# Designing a minibinder for a Sulfolobaceae DOT1 domain protein

The target is a DOT1 domain-containing protein from the archaeal family Sulfolobaceae, possibly shown as a single domain. Its binding site combines strands with neighboring helices and loops, offering hydrophobic side chains, exposed backbone and several lysines.

Target sequence: MLVPFVPTPDEVAIEMLKCANAKKDDIVLDLGAGNARPLIIAKKQFNVKLAIGVEIDKRLCKEAYEDKSIEIICGDMLTMAPILLPKADILLSYLSTRTNELLEPYILNYGKKGLRVISHDFRYDHLTLYDTKRVKAMGILGETEHIIYCYKL

Starting binder, 73 residues: QYTEEEKEKILEELIKLMAKRQVEELFADEDDDDEDVEERKKRTYEELVSRFRELFKALPILDQIDELKKALQ

Here is the predicted structure of the unmutated complex.
């Protein structure tokens, strides 16, 4: 089942990266990147070492590929997770309850110790939470409150 | 068990497969009758191979050979 695309507002993406304490040496991964706006912010505003997105939707992947500052793989997140998670310092996530349930075993099995997993609005069940942030941002239907869950392995 | 040379060949196969699949996705909506499309596909493919090679130099994955083989399937 595909997750409907709803973009993460820039303000929320910035707070996610702040919660992760994103730095110039970090490798940042987004396993459902959408148009990859949070990754672009990670690279251009936080100067992270490497920003890598995986997106299965052809139109979203094409849009994300247009910004050459980041690395975009058009493909399946579960196929790529075993390859990419062991190398990531930060995982950004804006998915769904169902998709998080599918992804969490991969995070637990392949994520390296110290991986910061930062999720927009949707919880993980078995990761260790170290912070929660609430951010108001303008969306399609007006200003809404967004929740950021900050986990560390 | 694979030698380091064999692992590098498997990685190169993954890179080329990823690039080929990504070109297909990036150009899915393009008109095959447009003569520029084939040239742009070739350029994009070569760009993707180069970018994926640099990605996996920066993100060494040769120690994950079993995962690489699964991704090729």
């Amino acid at each position: 089942m595909l997750v409907p695309f709803v973009p993460t507002p820039d303000e929320v993406a910035i707070e996610m990266l702040k919660c992760a304490n994103a730095k110039k040496d970090d490798i940042v991964l987004d396993l459902g990147a959408g148009n990859a706006r949070p990754l672009i912010i990670a690279k251009k505003q936080f100067n992270v070492k490497l920003a890598i997105g995986v997106e299965i939707d052809k139109r979203l992947c094409k849009e994300a590929y247009e910004d050459k500052s980041i690395e975009i793989i058009c493909g399946d997140m579960l196929t790529m997770a075993p390859i990419l998670l062991p190398k990531a310092d930060i995982l950004l996530s804006y998915l769904s309850t169902r998709t998080n349930e599918l992804l969490e075993p991969y995070i637990l099995n392949y994520g390296k110790k110290g991986l910061r997993v930062i999720s927009h609005d949707f919880r993980y069940d078995h990761l260790t939470l170290y912070d929660t942030k609430r951010v108001k941002a303008m969306g399609i239907l007006g200003e809404t409150e967004h929740i950021i869950y900050c986990y560390k392995l | 068990q694979y030698t380091e040379e064999e692992k590098e060949k498997i990685l190169e196969e993954l890179i080329k497969l990823m690039a080929k699949r990504q070109v297909e996705e990036l150009f899915a909506d393009e008109d095959d009758d447009d003569e520029d499309v084939e040239e742009r596909k070739k350029r994009t493919y070569e760009e993707l191979v180069s970018r994926f090679r640099e990605l996996f130099k920066a993100l060494p994955i040769l120690d994950q050979i079993d995962e690489l083989k699964k991704a090729l399937q």

All structures and effects here are computed, and none has been confirmed by experiment. Each variant changes one binder residue and is compared with the reference, the best design up to that point.

## L55Y

Binder L55, in helix 2, rests against target L50, I52 and E71. What happens with tyrosine here?

Prediction: The modelled interaction gets much weaker, and no reliable binding arrangement emerges. The bulky ring and its hydroxyl probably cannot fit a largely hydrophobic patch that accommodates leucine.

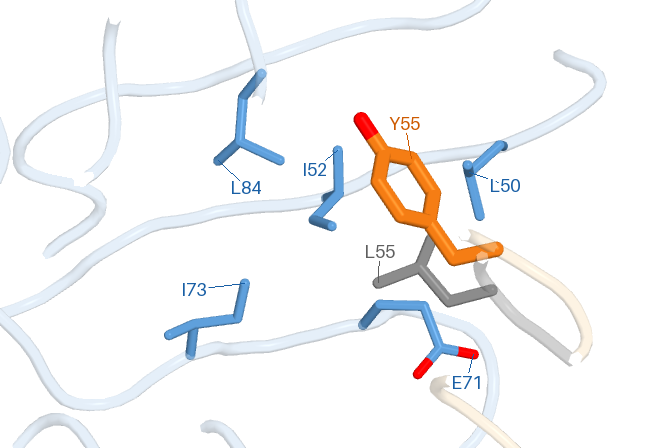
L55Y near target L50, I52, E71, I73 and L84, with the old side chain gray, the new one orange and target residues blue. Each close-up shows one of several predicted models, with close polar atoms joined by dashes; a bond that most other predictions lack is treated as absent in the text.

## K20E

Binder K20, in helix 1, has no consistent contact with the target. Does reversing its charge matter?

Prediction: The substitution is expected to enhance affinity, and it enters the reference. Glutamate makes no consistent contact either, so contacts do not explain the gain. A more negative binder may suit the lysine-rich site.

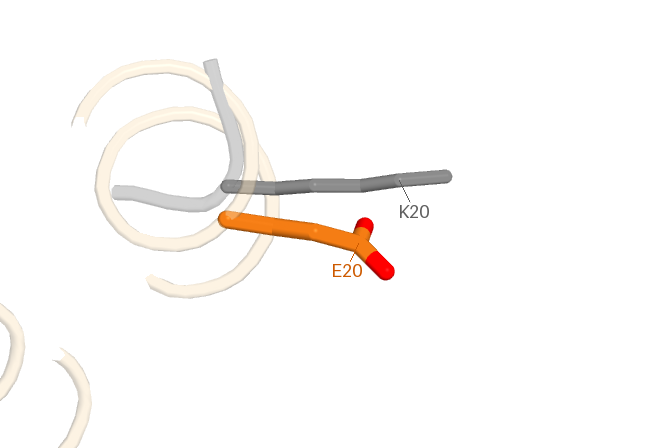
K20E, with no target residue near enough to be drawn.

## F52V

Binder F52, in helix 2, only grazes target I72 and I73. How does the smaller valine compare?

Prediction: The change is predicted to be harmless but brings no gain, so F52 stays. Valine loses touch with the target. Among other shifts, binder M18 meets target I73, while binder Q22 loses its hydrogen bond to target I72. The ring appears to contribute little.

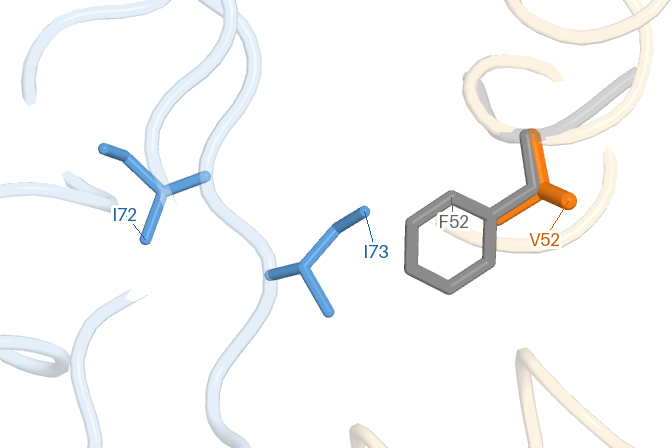
F52V beside target I72 and I73.

## L48I

Binder L48, in helix 2, leans on target Y65. What does its isomer isoleucine do?

Prediction: The calculation has no real preference, and leucine is kept. Isoleucine also meets Y65, and binder M18 and F52 gain contact with target I73. Either hydrophobic shape seems adequate against the tyrosine ring.

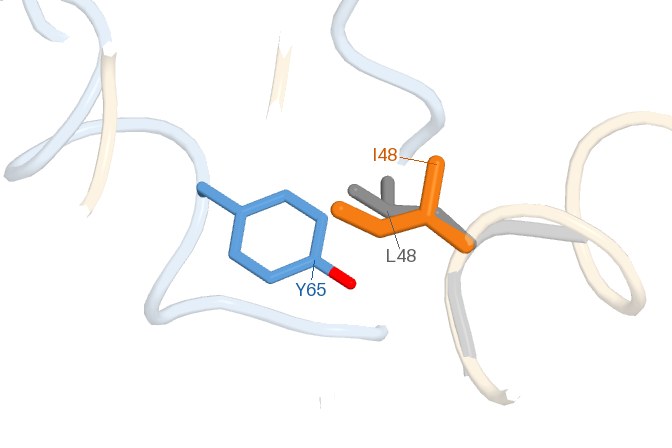
L48I beside target Y65.

## Q22L

Binder Q22, in helix 1, hydrogen-bonds to the backbone of target I72 and C74 and lies against I73 and C74. How does leucine fare?

Prediction: Leucine is strongly disfavored by the calculation, which finds no dependable placement for the binder. A hydrocarbon side chain cannot form hydrogen bonds, so it would probably leave the target strand's backbone without a partner.

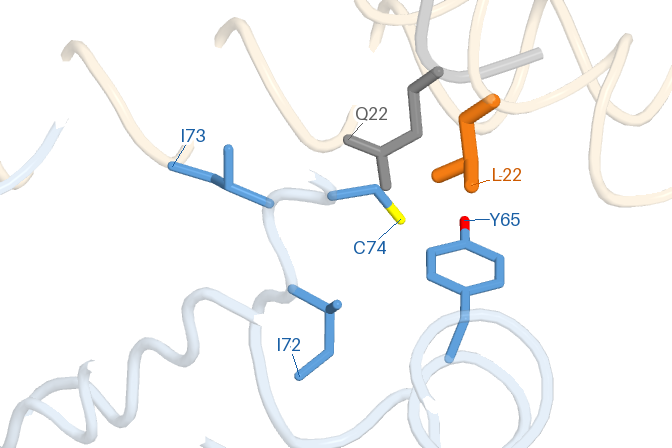
Q22L among target Y65, I72, I73 and C74.

## E47S

Binder E47, in helix 2, forms a hydrogen bond with target Y65 and a salt bridge with target K68. What follows from a switch to serine?

Prediction: Affinity is expected to fall. Serine merely brushes Y65, and is apparently too short for the hydrogen bond, as well as lacking the charge for the salt bridge.

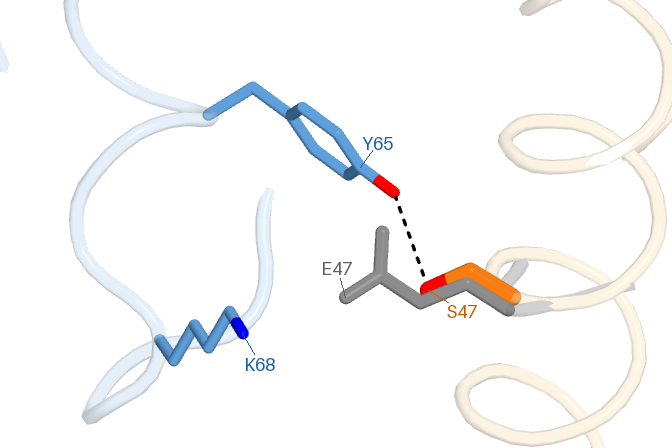
E47S near target Y65 and K68.

## Q22D

Binder Q22 bonds to the backbone of target I72 and C74. What if aspartate takes its place?

Prediction: This is predicted to be very harmful. Aspartate touches C74 but makes no backbone hydrogen bond. Neighboring contacts rearrange, with binder E25 leaving target C74 and binder L26 leaving target Y65. Polarity alone seems insufficient: aspartate is shorter than glutamine and cannot donate a hydrogen bond to a backbone carbonyl.

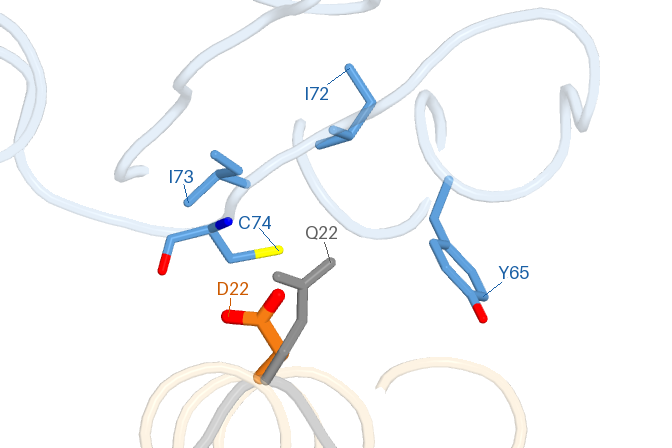
Q22D among target Y65, I72, I73 and C74.

## Q64K

Binder Q64, in the loop before helix 3, hydrogen-bonds to the backbone of target P82 and I83. What is the effect of lysine?

Prediction: The modelled interaction gets stronger, and Q64K joins K20E in the reference. The hydrogen bonds disappear, but lysine lies along target I83 and P86. Binder E67 also reaches target I83, and binder M18 meets target I73. Lysine's long hydrocarbon stem may cover this nonpolar patch well enough to outweigh the lost bonds.

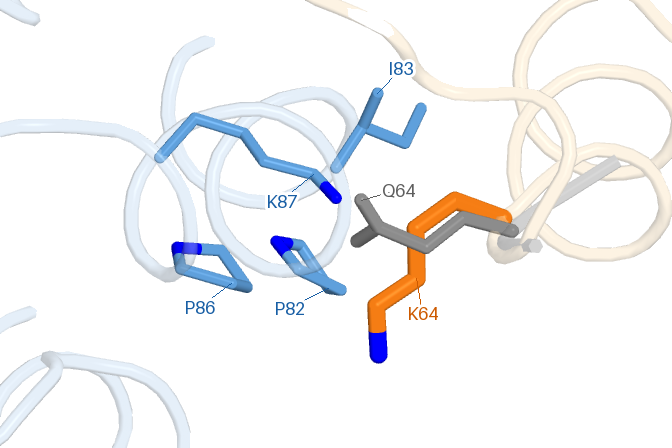
Q64K near target P82, I83, P86 and K87.

## D29E

Binder D29, in the loop after helix 1, has no lasting partner on the target. Does the longer glutamate make a difference?

Prediction: Expected affinity is essentially unchanged, so D29 remains. Glutamate reaches target R59 without forming a salt bridge, and this peripheral contact seems to be worth little.

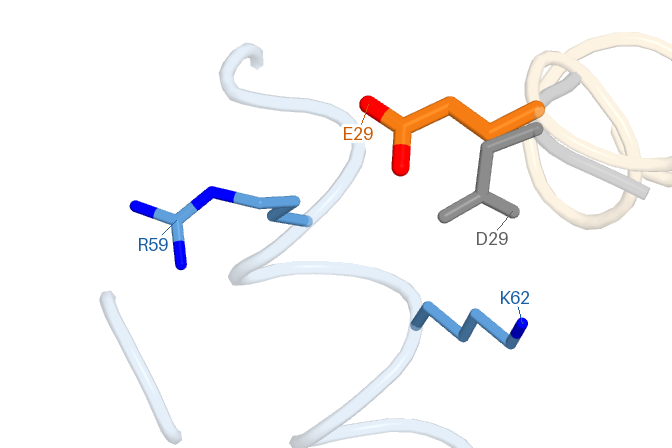
D29E near target R59 and K62.

## D63Y

Binder D63, in the loop before helix 3, forms a salt bridge with target K87. How does tyrosine perform?

Prediction: The substitution is expected to reduce affinity sharply. Tyrosine touches K87 but cannot pair with its charge. Binder P60 also loses its backbone hydrogen bond to K87, and binder K64 leaves target I83 and P86. Losing the charge, adding bulk, or both may unseat the loop.

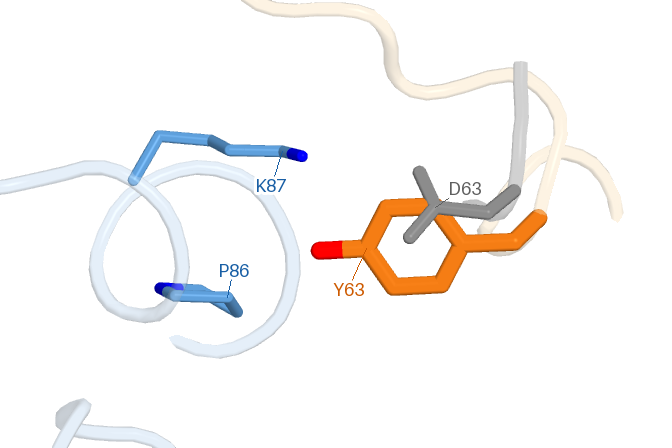
D63Y beside target P86 and K87.

## L68D

Binder L68, in helix 3, sits against target I83. What does aspartate do in this position?

Prediction: The calculation heavily disfavors it. Aspartate has no stable contact with the target. Binder P60 and D63 lose their polar links to target K87, although P60 now rests against it, and binder L59 leaves target I52. A charge facing hydrophobic I83 probably displaces this end of the binder.

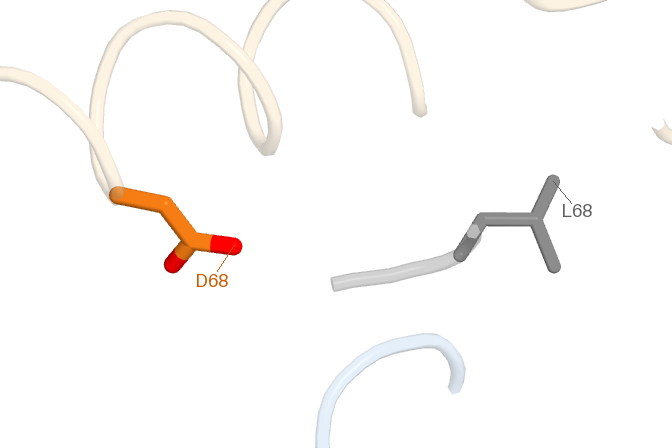
L68D, with the old binder laid onto the new pose and no target residue close enough to be drawn.

## E25T

Binder E25, in helix 1, touches target K58 and C74 and forms a salt bridge with that lysine. How does threonine compare?

Prediction: Threonine is predicted to be helpful, and the reference becomes K20E+E25T+Q64K. The salt bridge is gone, yet T25 still touches both target residues. Exposed salt bridges often contribute little, and a compact side chain may fit better here, though the contacts alone do not establish why.

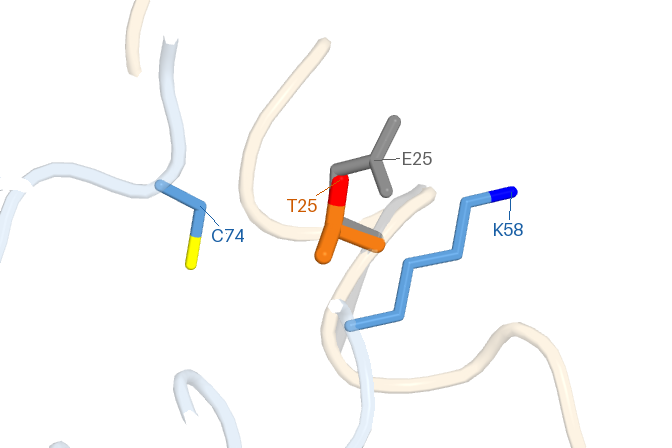
E25T beside target K58 and C74.

## E30D

Binder E30, in the loop after helix 1, makes a salt bridge with target K62. What happens when the acid is shortened?

Prediction: The modelled interaction is about as strong as before, and E30 is retained. Aspartate only skims K62, which suggests that this salt bridge is dispensable.

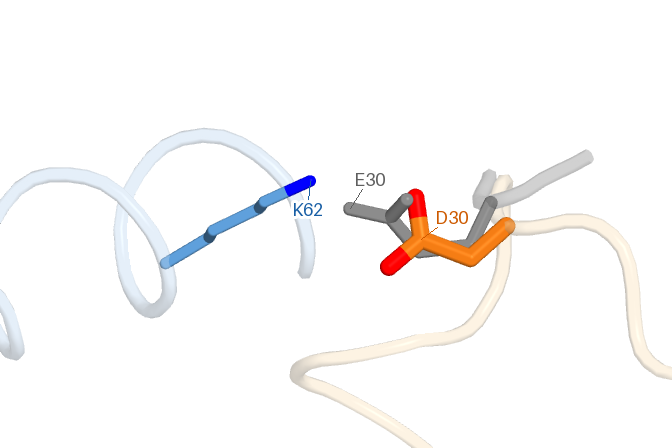
E30D beside target K62.

## Q22S

Binder Q22 links to the backbone of target I72 and C74 while touching I73. How does serine do?

Prediction: The modelled interaction gets weaker. Serine keeps a hydrogen bond and contact with C74, but loses I72 and I73. Further away, binder K64 and E67 leave target I83. The retained bond may explain why the penalty is milder than with leucine or aspartate, while glutamine's length seems necessary for the full fit.

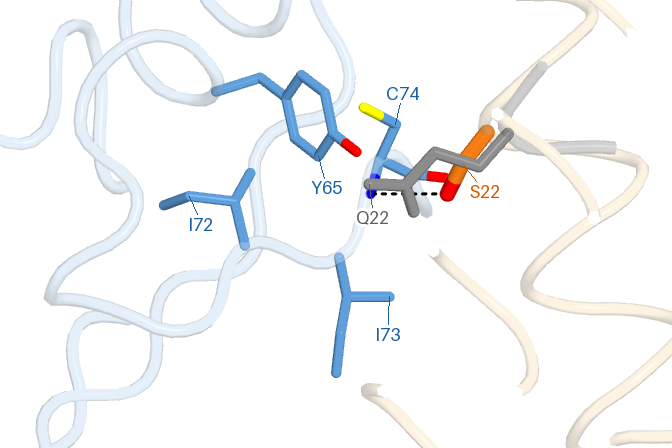
Q22S among target Y65, I72, I73 and C74.

## A58K

Binder A58, in helix 2, makes only glancing contact with target K49 and L50. What does lysine change?

Prediction: The calculation is indifferent, so alanine stays. The new lysine lies against target L50, but this edge position appears to offer room with little reward for filling it.

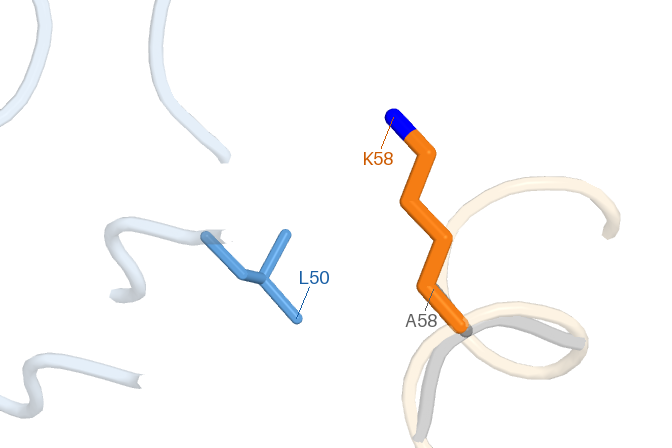
Binder substitution A58K beside target L50.

## R51D

Binder R51, in helix 2, hydrogen-bonds to the backbone of target K68 and I70, leans on K68 and forms a salt bridge with target E71. What is the result with aspartate?

Prediction: The change is predicted to be harmful. Aspartate makes only faint contact with target Y65 and E71, and binder E47 loses its hydrogen bond to Y65. The short acid lacks arginine's reach and hydrogen-bond donors, and may repel E71.

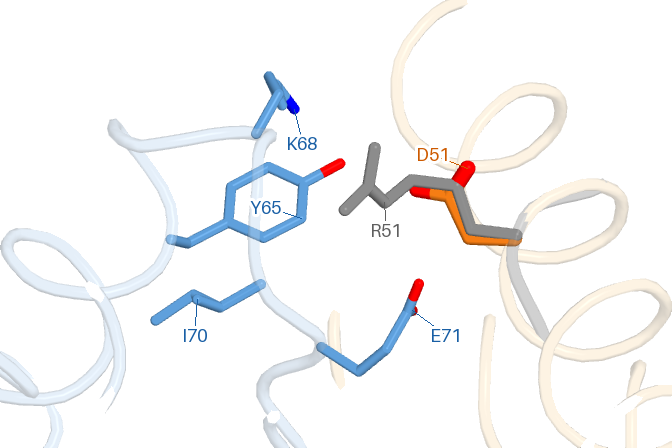
R51D near target Y65, K68, I70 and E71.

## P60I

Binder P60, in the loop after helix 2, hydrogen-bonds through its backbone to target K87. What does isoleucine bring?

Prediction: Isoleucine is expected to reduce affinity, so proline stays. The backbone bond survives and binder L59 adds its own to K87, but binder K64 and E67 lose contact with target I83. Proline's rigidity may help position the residues that follow it.

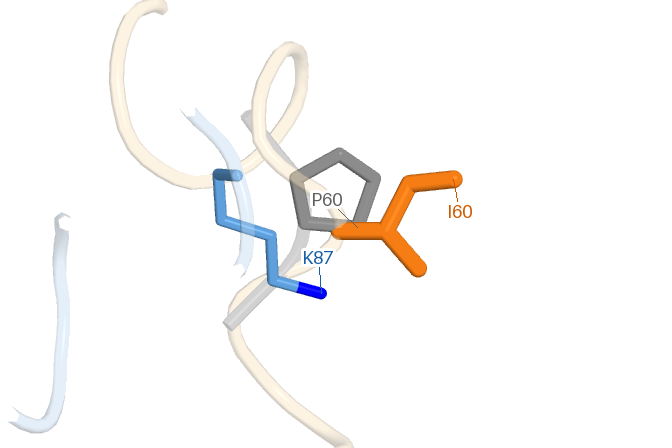
P60I beside target K87.

## What this target wants from a binder

The best design is K20E+E25T+Q64K. Its interface is modelled with confidence, and its predicted interaction is much stronger than that of the starting binder.

Final sequence: QYTEEEKEKILEELIKLMAERQVETLFADEDDDDEDVEERKKRTYEELVSRFRELFKALPILDKIDELKKALQ

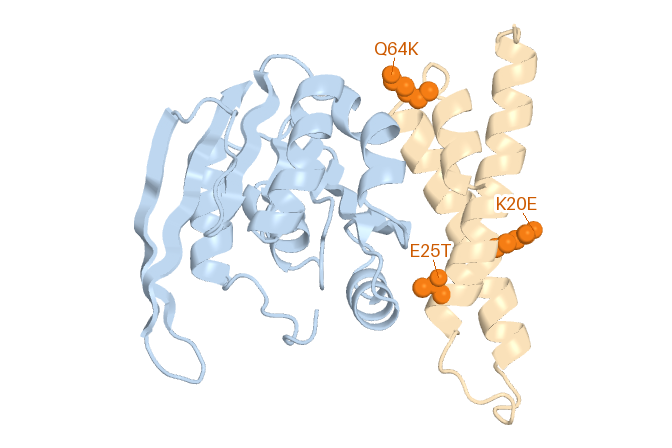
The final complex, with the target pale blue, the binder pale orange and the side chains that differ from the start as orange spheres.

The predictions favor hydrophobic contacts framed by well-placed polar groups. They prefer leucine at binder position 55, against target L50 and I52, and at binder position 68, against target I83. Binder Q22 supplies a long, neutral amide for the backbone of target I72 and C74. Binder E47 offers a long acid to target Y65 and K68, while binder R51 reaches target E71 and the nearby backbone. Around target K87, the calculation favors binder D63 and a rigid P60.

Predicted gains come from glutamate at binder position 20, compact threonine at 25 and lysine at 64. The last two give up polar bonds, so not every such bond needs preserving. Binder positions 29, 30, 48, 52 and 58 tolerate the substitutions tried, without predicted benefit.

The predictions argue most strongly against a bulky ring at binder position 55 or 63, an acid at 68, and leucine or aspartate at 22. They also disfavor shortening binder Q22 or E47 to serine, reversing the charge of R51, and replacing P60 with isoleucine.